Side-chain preferences of a minibinder against a DUF1249 domain

A phenylalanine, set on a helix among other aromatic residues, marked the binding site on the DUF1249 domain-containing protein of a Xanthomonadales bacterium. All structures and binding effects described here were computed, not measured.

Target sequence: MITNPVKNKIRKSEIVNPKCLTLRHENNFVMLQLLLPNHFKTGEKYISTAKNRPRLVMKIINCYKYTTEIIMNYEFDSQSSEEINIKIYHDAQLAEIVYCTDVQKFIRLLGPKVCPQIHKKTRTTLNTFLQKWLNFLLAKGYSGHLWQLIS

Starting minibinder, 90 residues: LVSIAFILGVPQYRLVEALIKKYNLDINNPKDVERLKKEAKKKFDLFFDEDEFFDDEDDEEDRKFFVKFVKKHFGKDKIVRVFLKIFYGV

Folding the sequences together gives this model.
């Protein structure tokens, strides 16, 4: 474990421990189970109905026996956001962001200068974002009972 | 390199762009820029708690790097400059 004593504010889970990344993925799974509709099928599209909250759009891309893939968007005044692709591993009870379209374009601009450690930090950063975002959404009253099927 | 600032910067920029179109704002008019700032921050806070996302000192360094990177590569774009002024104070 590498710690900078002067900083003491570097999150240890980001630097040294694959187990801590797994715990983040486990927490994201639990929060997604609270946020997602109780029942859904491949191809369904939902819009959130939480009162006085901005609308989220969710697309169920694939439901397989052990995995589910979804895309989520948030809308700012009828303009949809970047698509956030999330994969759920039901048997392992893990969830993670697979990609965000614009973040992937940025990584490609970095090109061959990007080392493996940068890819690992990018993945950790994306899943830290997911953890904070899901926690925020649940705290604001989004839930699995507050979706409307729209296709 | 890729940080929370980059992840949030995309929706921040897209929100600024959308509000300019929605209200037909002139970004050369200081009154319109001030309205844009108020509306953009209010609407962004509905989806994201910035205090929650930027909660340690490493995040502040990441914000500074993001601003420097965006200025270097996209600084000629006026909407980009307004976006940075609104959300990053620069």
């Amino acid at each position: 474990m590498i710690t900078n004593p002067v900083k003491n504010k570097i999150r240890k889970s980001e630097i040294v421990n694959p187990k801590c990344l797994t715990l983040r993925h486990e927490n994201n799974f639990v929060m997604l189970q609270l946020l997602l509709p109780n029942h859904f099928k491949t191809g369904e599209k939902y819009i959130s109905t939480a009162k006085n909250r901005p609308r989220l759009v969710m697309k169920i891309i694939n439901c397989y026996k052990y995995t589910t893939e979804i895309i989520m968007n948030y809308e700012f005044d009828s303009q949809s956001s970047e698509e956030i692709n999330i994969k759920i591993y039901h048997d392992a009870q893990l969830a993670e962001i697979v990609y965000c379209t614009d973040v992937q374009k940025f990584i490609r601009l970095l090109g061959p200068k990007v080392c493996p450690q940068i890819h690992k930090k990018t993945r950790t950063t994306l899943n830290t974002f997911l953890q904070k975002w899901l926690n925020f959404l649940l705290a604001k009253g989004y839930s699995g009972h507050l979706w409307q099927l729209i296709s | 390199l890729v940080s929370i600032a980059f992840i949030l910067g995309v929706p921040q920029y897209r929100l600024v762009e959308a509000l300019i179109k929605k209200y037909n704002l002139d970004i050369n008019n200081p009154k319109d820029v001030e309205r844009l700032k108020k509306e953009a921050k209010k609407k962004f806070d509905l989806f994201f708690d910035e205090d929650e996302f930027f909660d340690d000192e490493d995040d502040e360094e990441d914000r500074k790097f993001f601003v420097k990177f965006v200025k270097k590569h996209f600084g000629k774009d006026k909407i980009v400059r307004v976006f940075l002024k609104i959300f990053y104070g620069v």

That phenylalanine, target Phe129, met the binder's first helix and the loop following its second helix. Each design was made from, and compared with, the best so far (the incumbent), initially the starting sequence. Below, mutated positions belong to the binder and the residues they contact belong to the target.

1. Leu25, a loop residue with no steady target contact, was mutated to Phe. The change was predicted to be harmless but no improvement, and the incumbent stayed. Phe25 also lacked a steady partner, so its larger hydrophobic surface probably went unused.

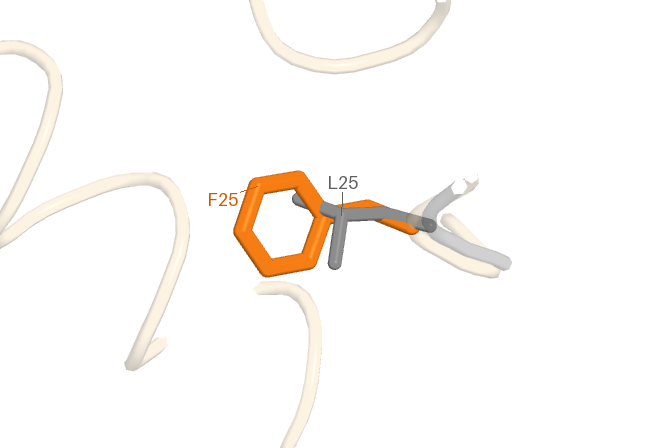
Leu25 to Phe, with the old side chain gray and the new one orange; target residues, blue in these close-ups, are too distant to appear here. Each close-up shows one of several predicted models, with close polar atoms joined by dashes; the description keeps to bonds found in a majority of the models.

2. Leu15 to Gln was combined with Asp55 to Phe. Leu15, in the first helix, had packed against Phe76, while Asp55, in a loop, had formed a salt bridge with Lys132. Computed binding fell sharply, and the design was dropped. No reliable complex emerged; losing the nonpolar contact, the charge pair or both could have been responsible.

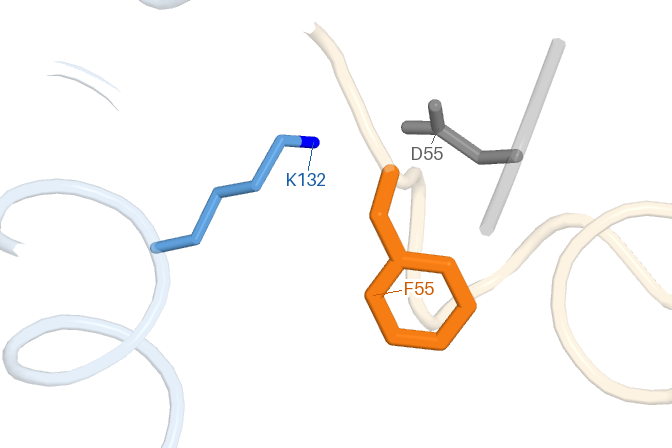
Asp55 to Phe, shown with target Lys132.

3. Two loop mutations were made, Phe53 to Tyr and Asp56 to Trp. Phe53 had rested on Phe129, Lys132 and Trp133, whereas Asp56 had no steady partner. The pair was predicted to weaken binding greatly and was discarded. The binder's placement became uncertain. A hydroxyl may have suited the aromatic patch poorly, or the bulky tryptophan may have disturbed the loop.

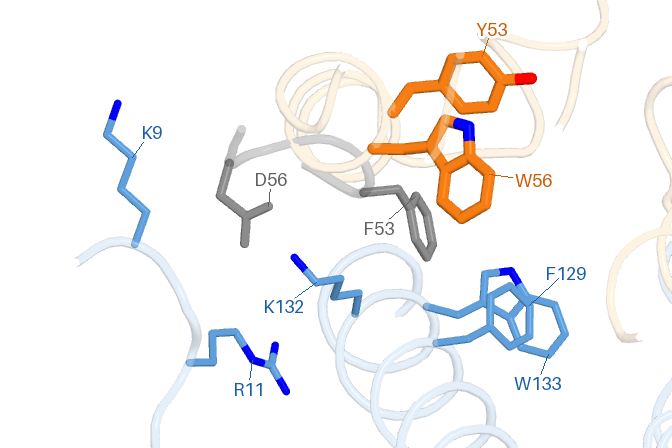
Phe53 to Tyr and Asp56 to Trp, overlaid on the earlier pose near target Arg11, Phe129, Lys132 and Trp133.

4. Phe6, which lay against Phe106 from the first helix, was changed to Leu. Computed binding hardly moved, and Phe6 was retained. Leucine still packed against Phe106, suggesting that this contact did not require a ring.

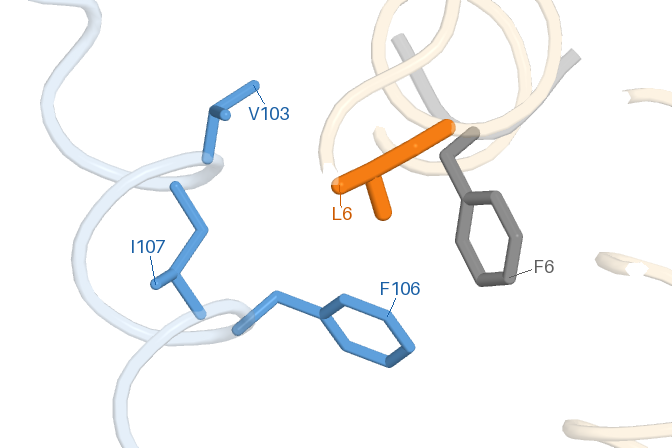
Phe6 to Leu, beside target Val103, Phe106 and Ile107.

5. The same Phe6, the partner of Phe106, was mutated to Met. This was predicted to be neutral, leaving the incumbent in place. Methionine only grazed Phe106, and elsewhere binder Asp59 gained a salt bridge to Lys132 as Glu52 lost its backbone hydrogen bond there. Position 6 appeared tolerant of different hydrophobic shapes.

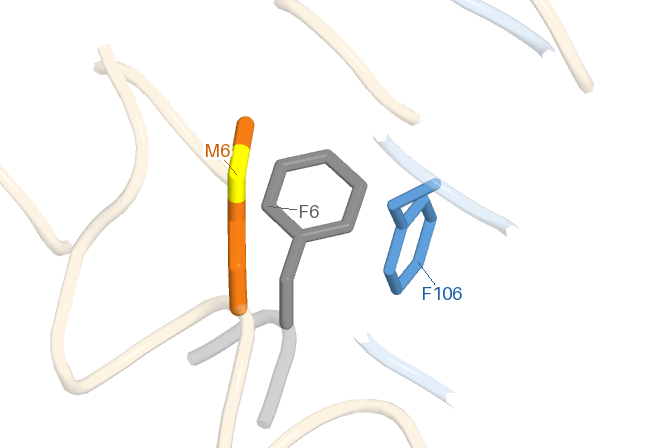
Phe6 to Met, beside target Phe106.

6. Phe48 to Tyr altered a loop residue nestled against Tyr74, Phe129 and Trp133. The mutation was predicted to strengthen binding, and this design became the incumbent. Tyr48 kept those partners, while binder residue 47 gained a backbone hydrogen bond to Tyr74 and binder Pro11 lost contact with it. Tyrosine probably preserved the aromatic packing while seating the neighboring backbone more favorably.

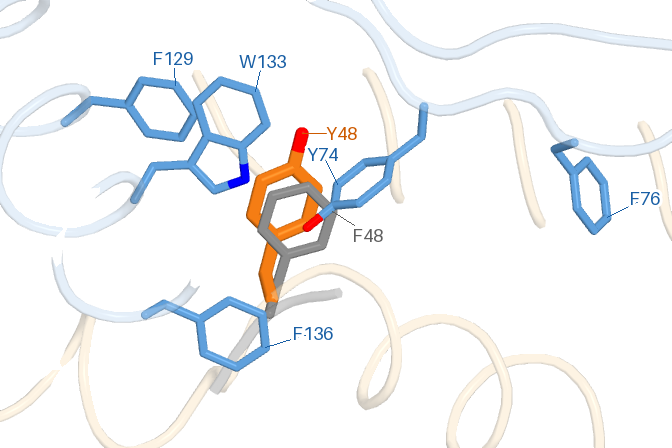
Phe48 to Tyr, among target Tyr74, Phe76, Phe129, Trp133 and Phe136.

7. Leu46 to Pro was paired with Phe53 to Tyr. Leu46, in the second helix, had touched Pro54 and made a backbone hydrogen bond to Arg53; binder Phe53 had covered Phe129, Lys132 and Trp133. Predicted binding dropped steeply, so neither was kept. No dependable pose was found. Proline could have distorted the helix, although Tyr53, shared with design 3, was also suspect.

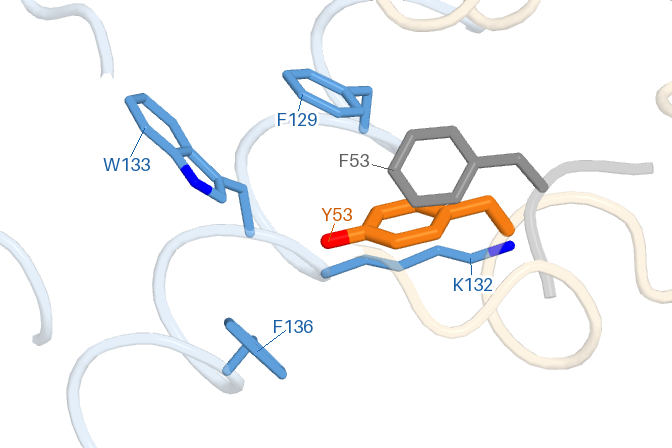
Phe53 to Tyr, with target Phe129, Lys132, Trp133 and Phe136.

8. Leu1, the N-terminal residue touching Ile118, was mutated to Phe. Computed binding was essentially unchanged, as was the incumbent. The ring merely brushed Phe106, Leu110, Ile118 and Lys121, perhaps because a flexible terminus could not hold it firmly.

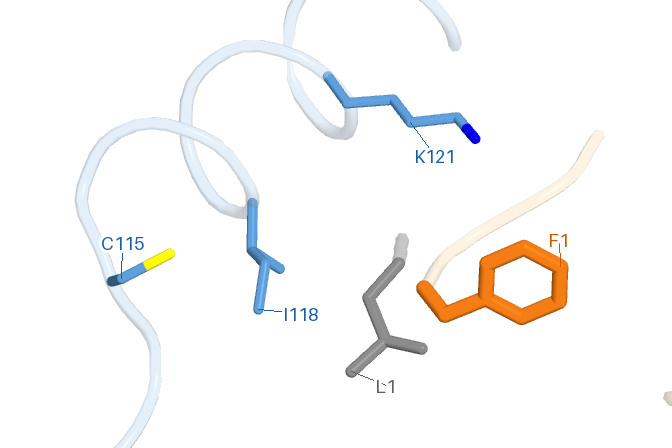
Leu1 to Phe, near target Cys115, Ile118 and Lys121.

9. Val2 to Ile accompanied Phe47 to Met. Val2, in the N-terminal loop, had touched Ile107; Phe47, in the second helix, had packed against Pro54, Tyr74 and Phe76. Together they were predicted to boost binding, and both were carried forward. Ile2 reached Val103 as well as Ile107 and made a backbone hydrogen bond to Thr125, while Met47 kept its predecessor's contacts. Fuller packing at position 2 was a plausible cause, but neither mutation was tested alone.

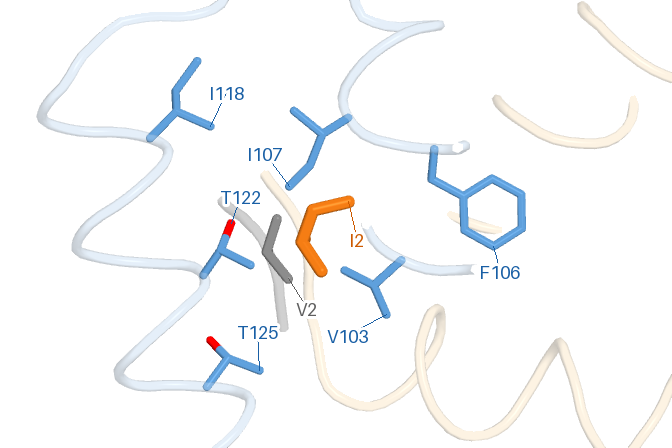
Val2 to Ile, with target Val103, Ile107, Thr122 and Thr125 among its neighbors.

10. Binder Phe74, which met Leu109 from the third helix, was changed to Leu. The swap was predicted to make little difference and was not adopted. Leu74 only skimmed Phe106, and binder Phe69 also lost contact with Leu109, suggesting that this edge contributed little.

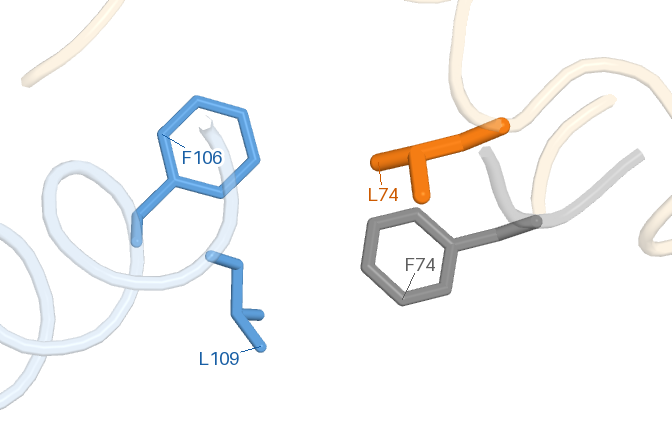
Binder Phe74 to Leu, near target Phe106 and Leu109.

11. Val10, in the first helix against Asp102 and Phe106, was mutated to Glu. This was predicted to be very harmful and was rejected. The complex could no longer be modelled with confidence. A carboxylate here would probably be repelled by Asp102 and poorly solvated beside Phe106.

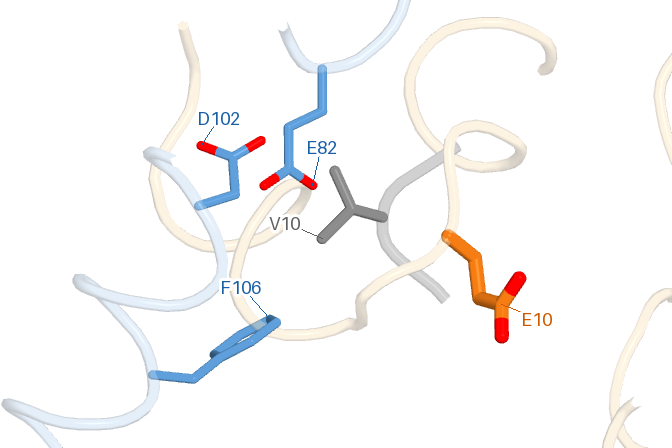
Val10 to Glu, overlaid on the earlier pose with target Glu82, Asp102 and Phe106.

12. The first helix received Leu8 to Gln and Ala18 to Asn. Leu8 had packed against Phe129, and Ala18 against Gln79. Computed binding went down, and the incumbent stood. Asn18 gained a hydrogen bond to Gln79, but Gln8 had no steady partner and binder Ile2 lost its bond to Thr125. The added polar contact may not have repaid the lost hydrophobic cover on Phe129.

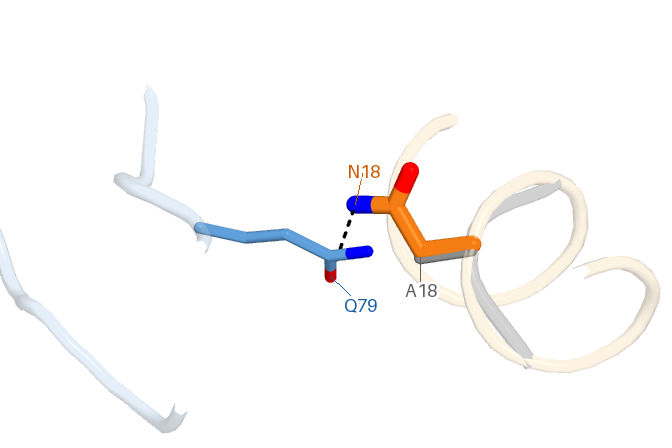
Ala18 to Asn, beside target Gln79.

13. Glu52, a loop residue with a backbone hydrogen bond to Lys132, was mutated to Phe. Predicted binding stayed about level, so Glu52 remained. Phe52 lay against Phe136 and Ala139 instead, apparently exchanging one interaction for another of similar value.

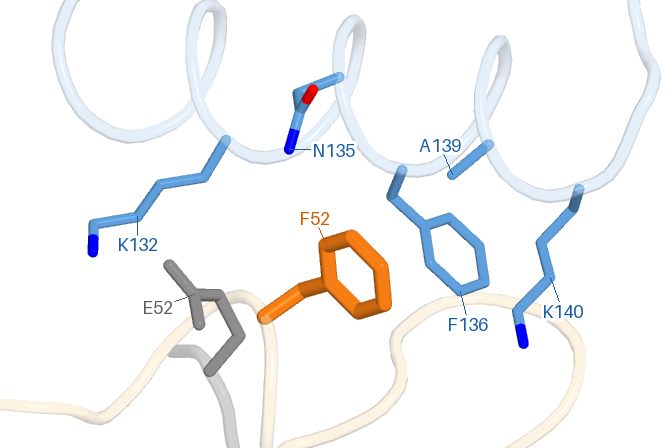
Glu52 to Phe, with target Lys132, Phe136, Ala139 and Lys140.

14. Tyr48 to Pro was combined with Phe53 to Met. Both loop rings had contacted Phe129 and Trp133, with Tyr48 also reaching Tyr74 and Phe53 reaching Lys132. The combination was predicted to diminish binding severely and was set aside. No credible pose remained, probably because the aromatic patch lost both rings at once, though proline may also have reshaped the loop.

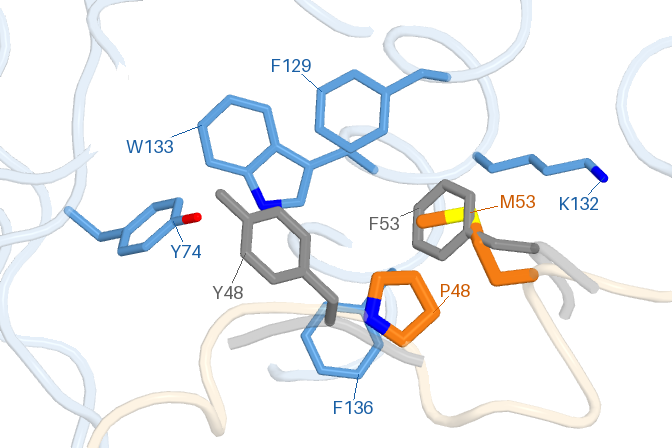
Tyr48 to Pro and Phe53 to Met, with target Tyr74, Phe129, Lys132, Trp133 and Phe136.

15. Binder Pro11, in the first helix and by then without a steady partner, was changed to Phe. Computed binding went up, giving a new incumbent. Phe11 packed against Glu82, Cys100 and Phe129, and binder Ile4, Ile7 and Arg14 gained contacts along the same helix. The ring likely filled vacant space, and removing proline may also have steadied the helix.

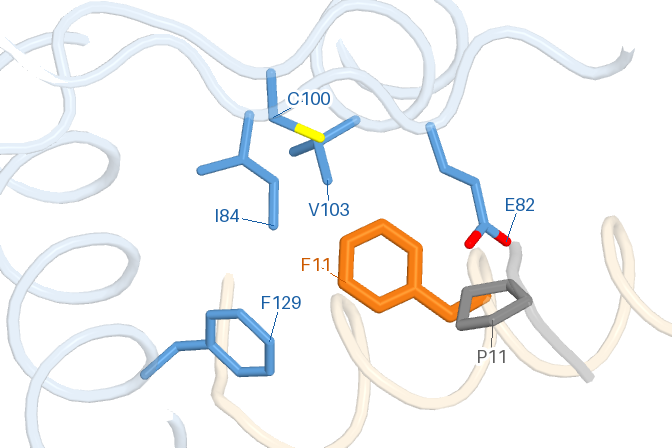
Pro11 to Phe, among target Glu82, Ile84, Cys100, Val103 and Phe129.

16. Leu1 to Phe was joined by His73 to Lys. Leu1 had only grazed Lys121, while His73, in the third helix, had leaned on Leu109. No appreciable change in binding was predicted, and neither was adopted. Phe1 found no steady partner, and Lys73 hydrogen-bonded to the backbone of Leu109, a peripheral bond that probably competed with water.

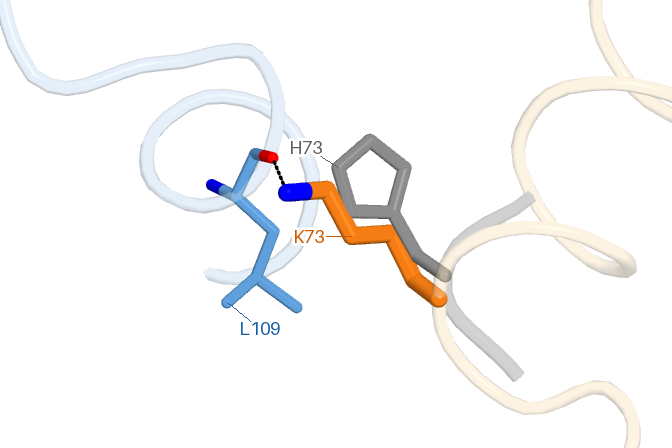
His73 to Lys, beside target Leu109.

17. Glu52 to Tyr was made with Phe69 to Leu. Glu52 now touched Phe136, and Phe69, in the third helix, contacted Phe106, Leu109 and Leu110. The pair was predicted to be helpful and replaced the incumbent. Tyr52 spanned Phe136, Ala139 and Lys140, Leu69 kept only Leu110, and binder Ile2 gained packing against Ile118 and Thr125. Because Phe52 had been neutral, a ring alone seemed insufficient; tyrosine's reach to Lys140 or repacking around Leu69 could have mattered.

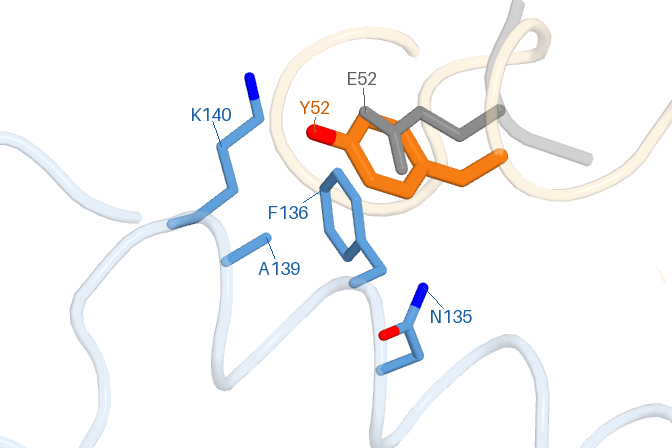
Glu52 to Tyr, with target Asn135, Phe136, Ala139 and Lys140.

18. Met47 to Phe was paired with Asp49 to Leu. Met47 had packed against Pro54, Tyr74 and Phe76, and Asp49, in the adjoining loop, against Phe136. These mutations were predicted to weaken binding and were not kept. Phe47 preserved the contacts of methionine, but Leu49 made only glancing contact with Phe136, and binder Tyr52 lost Lys140. Aspartate may have helped shape the loop, although the two effects were not separated.

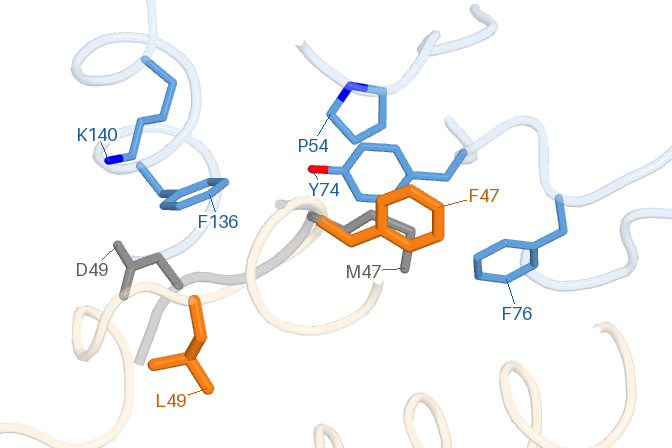
Met47 to Phe and Asp49 to Leu, with target Pro54, Tyr74, Phe76, Phe136 and Lys140.

Design 17 was the best overall, with a confidently modelled interface and far better predicted binding than the start. It carried Val2 to Ile, Pro11 to Phe, Phe47 to Met, Phe48 to Tyr, Glu52 to Tyr and Phe69 to Leu.

Final sequence: LISIAFILGVFQYRLVEALIKKYNLDINNPKDVERLKKEAKKKFDLMYDEDYFFDDEDDEEDRKFFVKLVKKHFGKDKIVRVFLKIFYGV

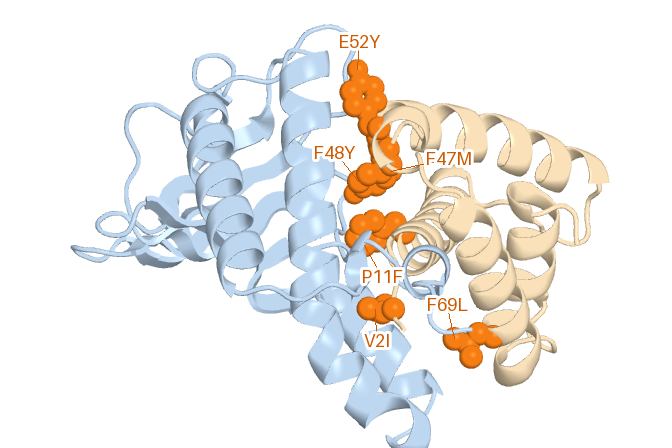
The final complex, with the target pale blue, the binder pale orange and side chains differing from the start as orange spheres.

For this target, the predictions favored hydrophobic cover around Phe129, supplied by binder Ile4, Ile7, Leu8 and Phe11 from the first helix and by Tyr48 and Phe53 from the loop. The best-supported choices were a large ring at position 11 and tyrosine at 48, which in the final model also hydrogen-bonded to target Glu82. Around this core, the preferred design placed Ile2 against target Ile107 and Thr125, Leu15 and Met47 against Phe76, and Tyr52 along Phe136. Positions 1, 6, 25 and 74 tolerated other hydrophobic residues without predicted gain.

The predictions favored a small nonpolar residue at position 10 and argued against an acid there, next to target Asp102, which instead paired with binder Arg14. They also cautioned against polar replacements for Leu8 or Leu15, proline at 46 or 48, and replacing Asp49, Phe53, Asp55 or Asp56, although each of these was tested only alongside another mutation.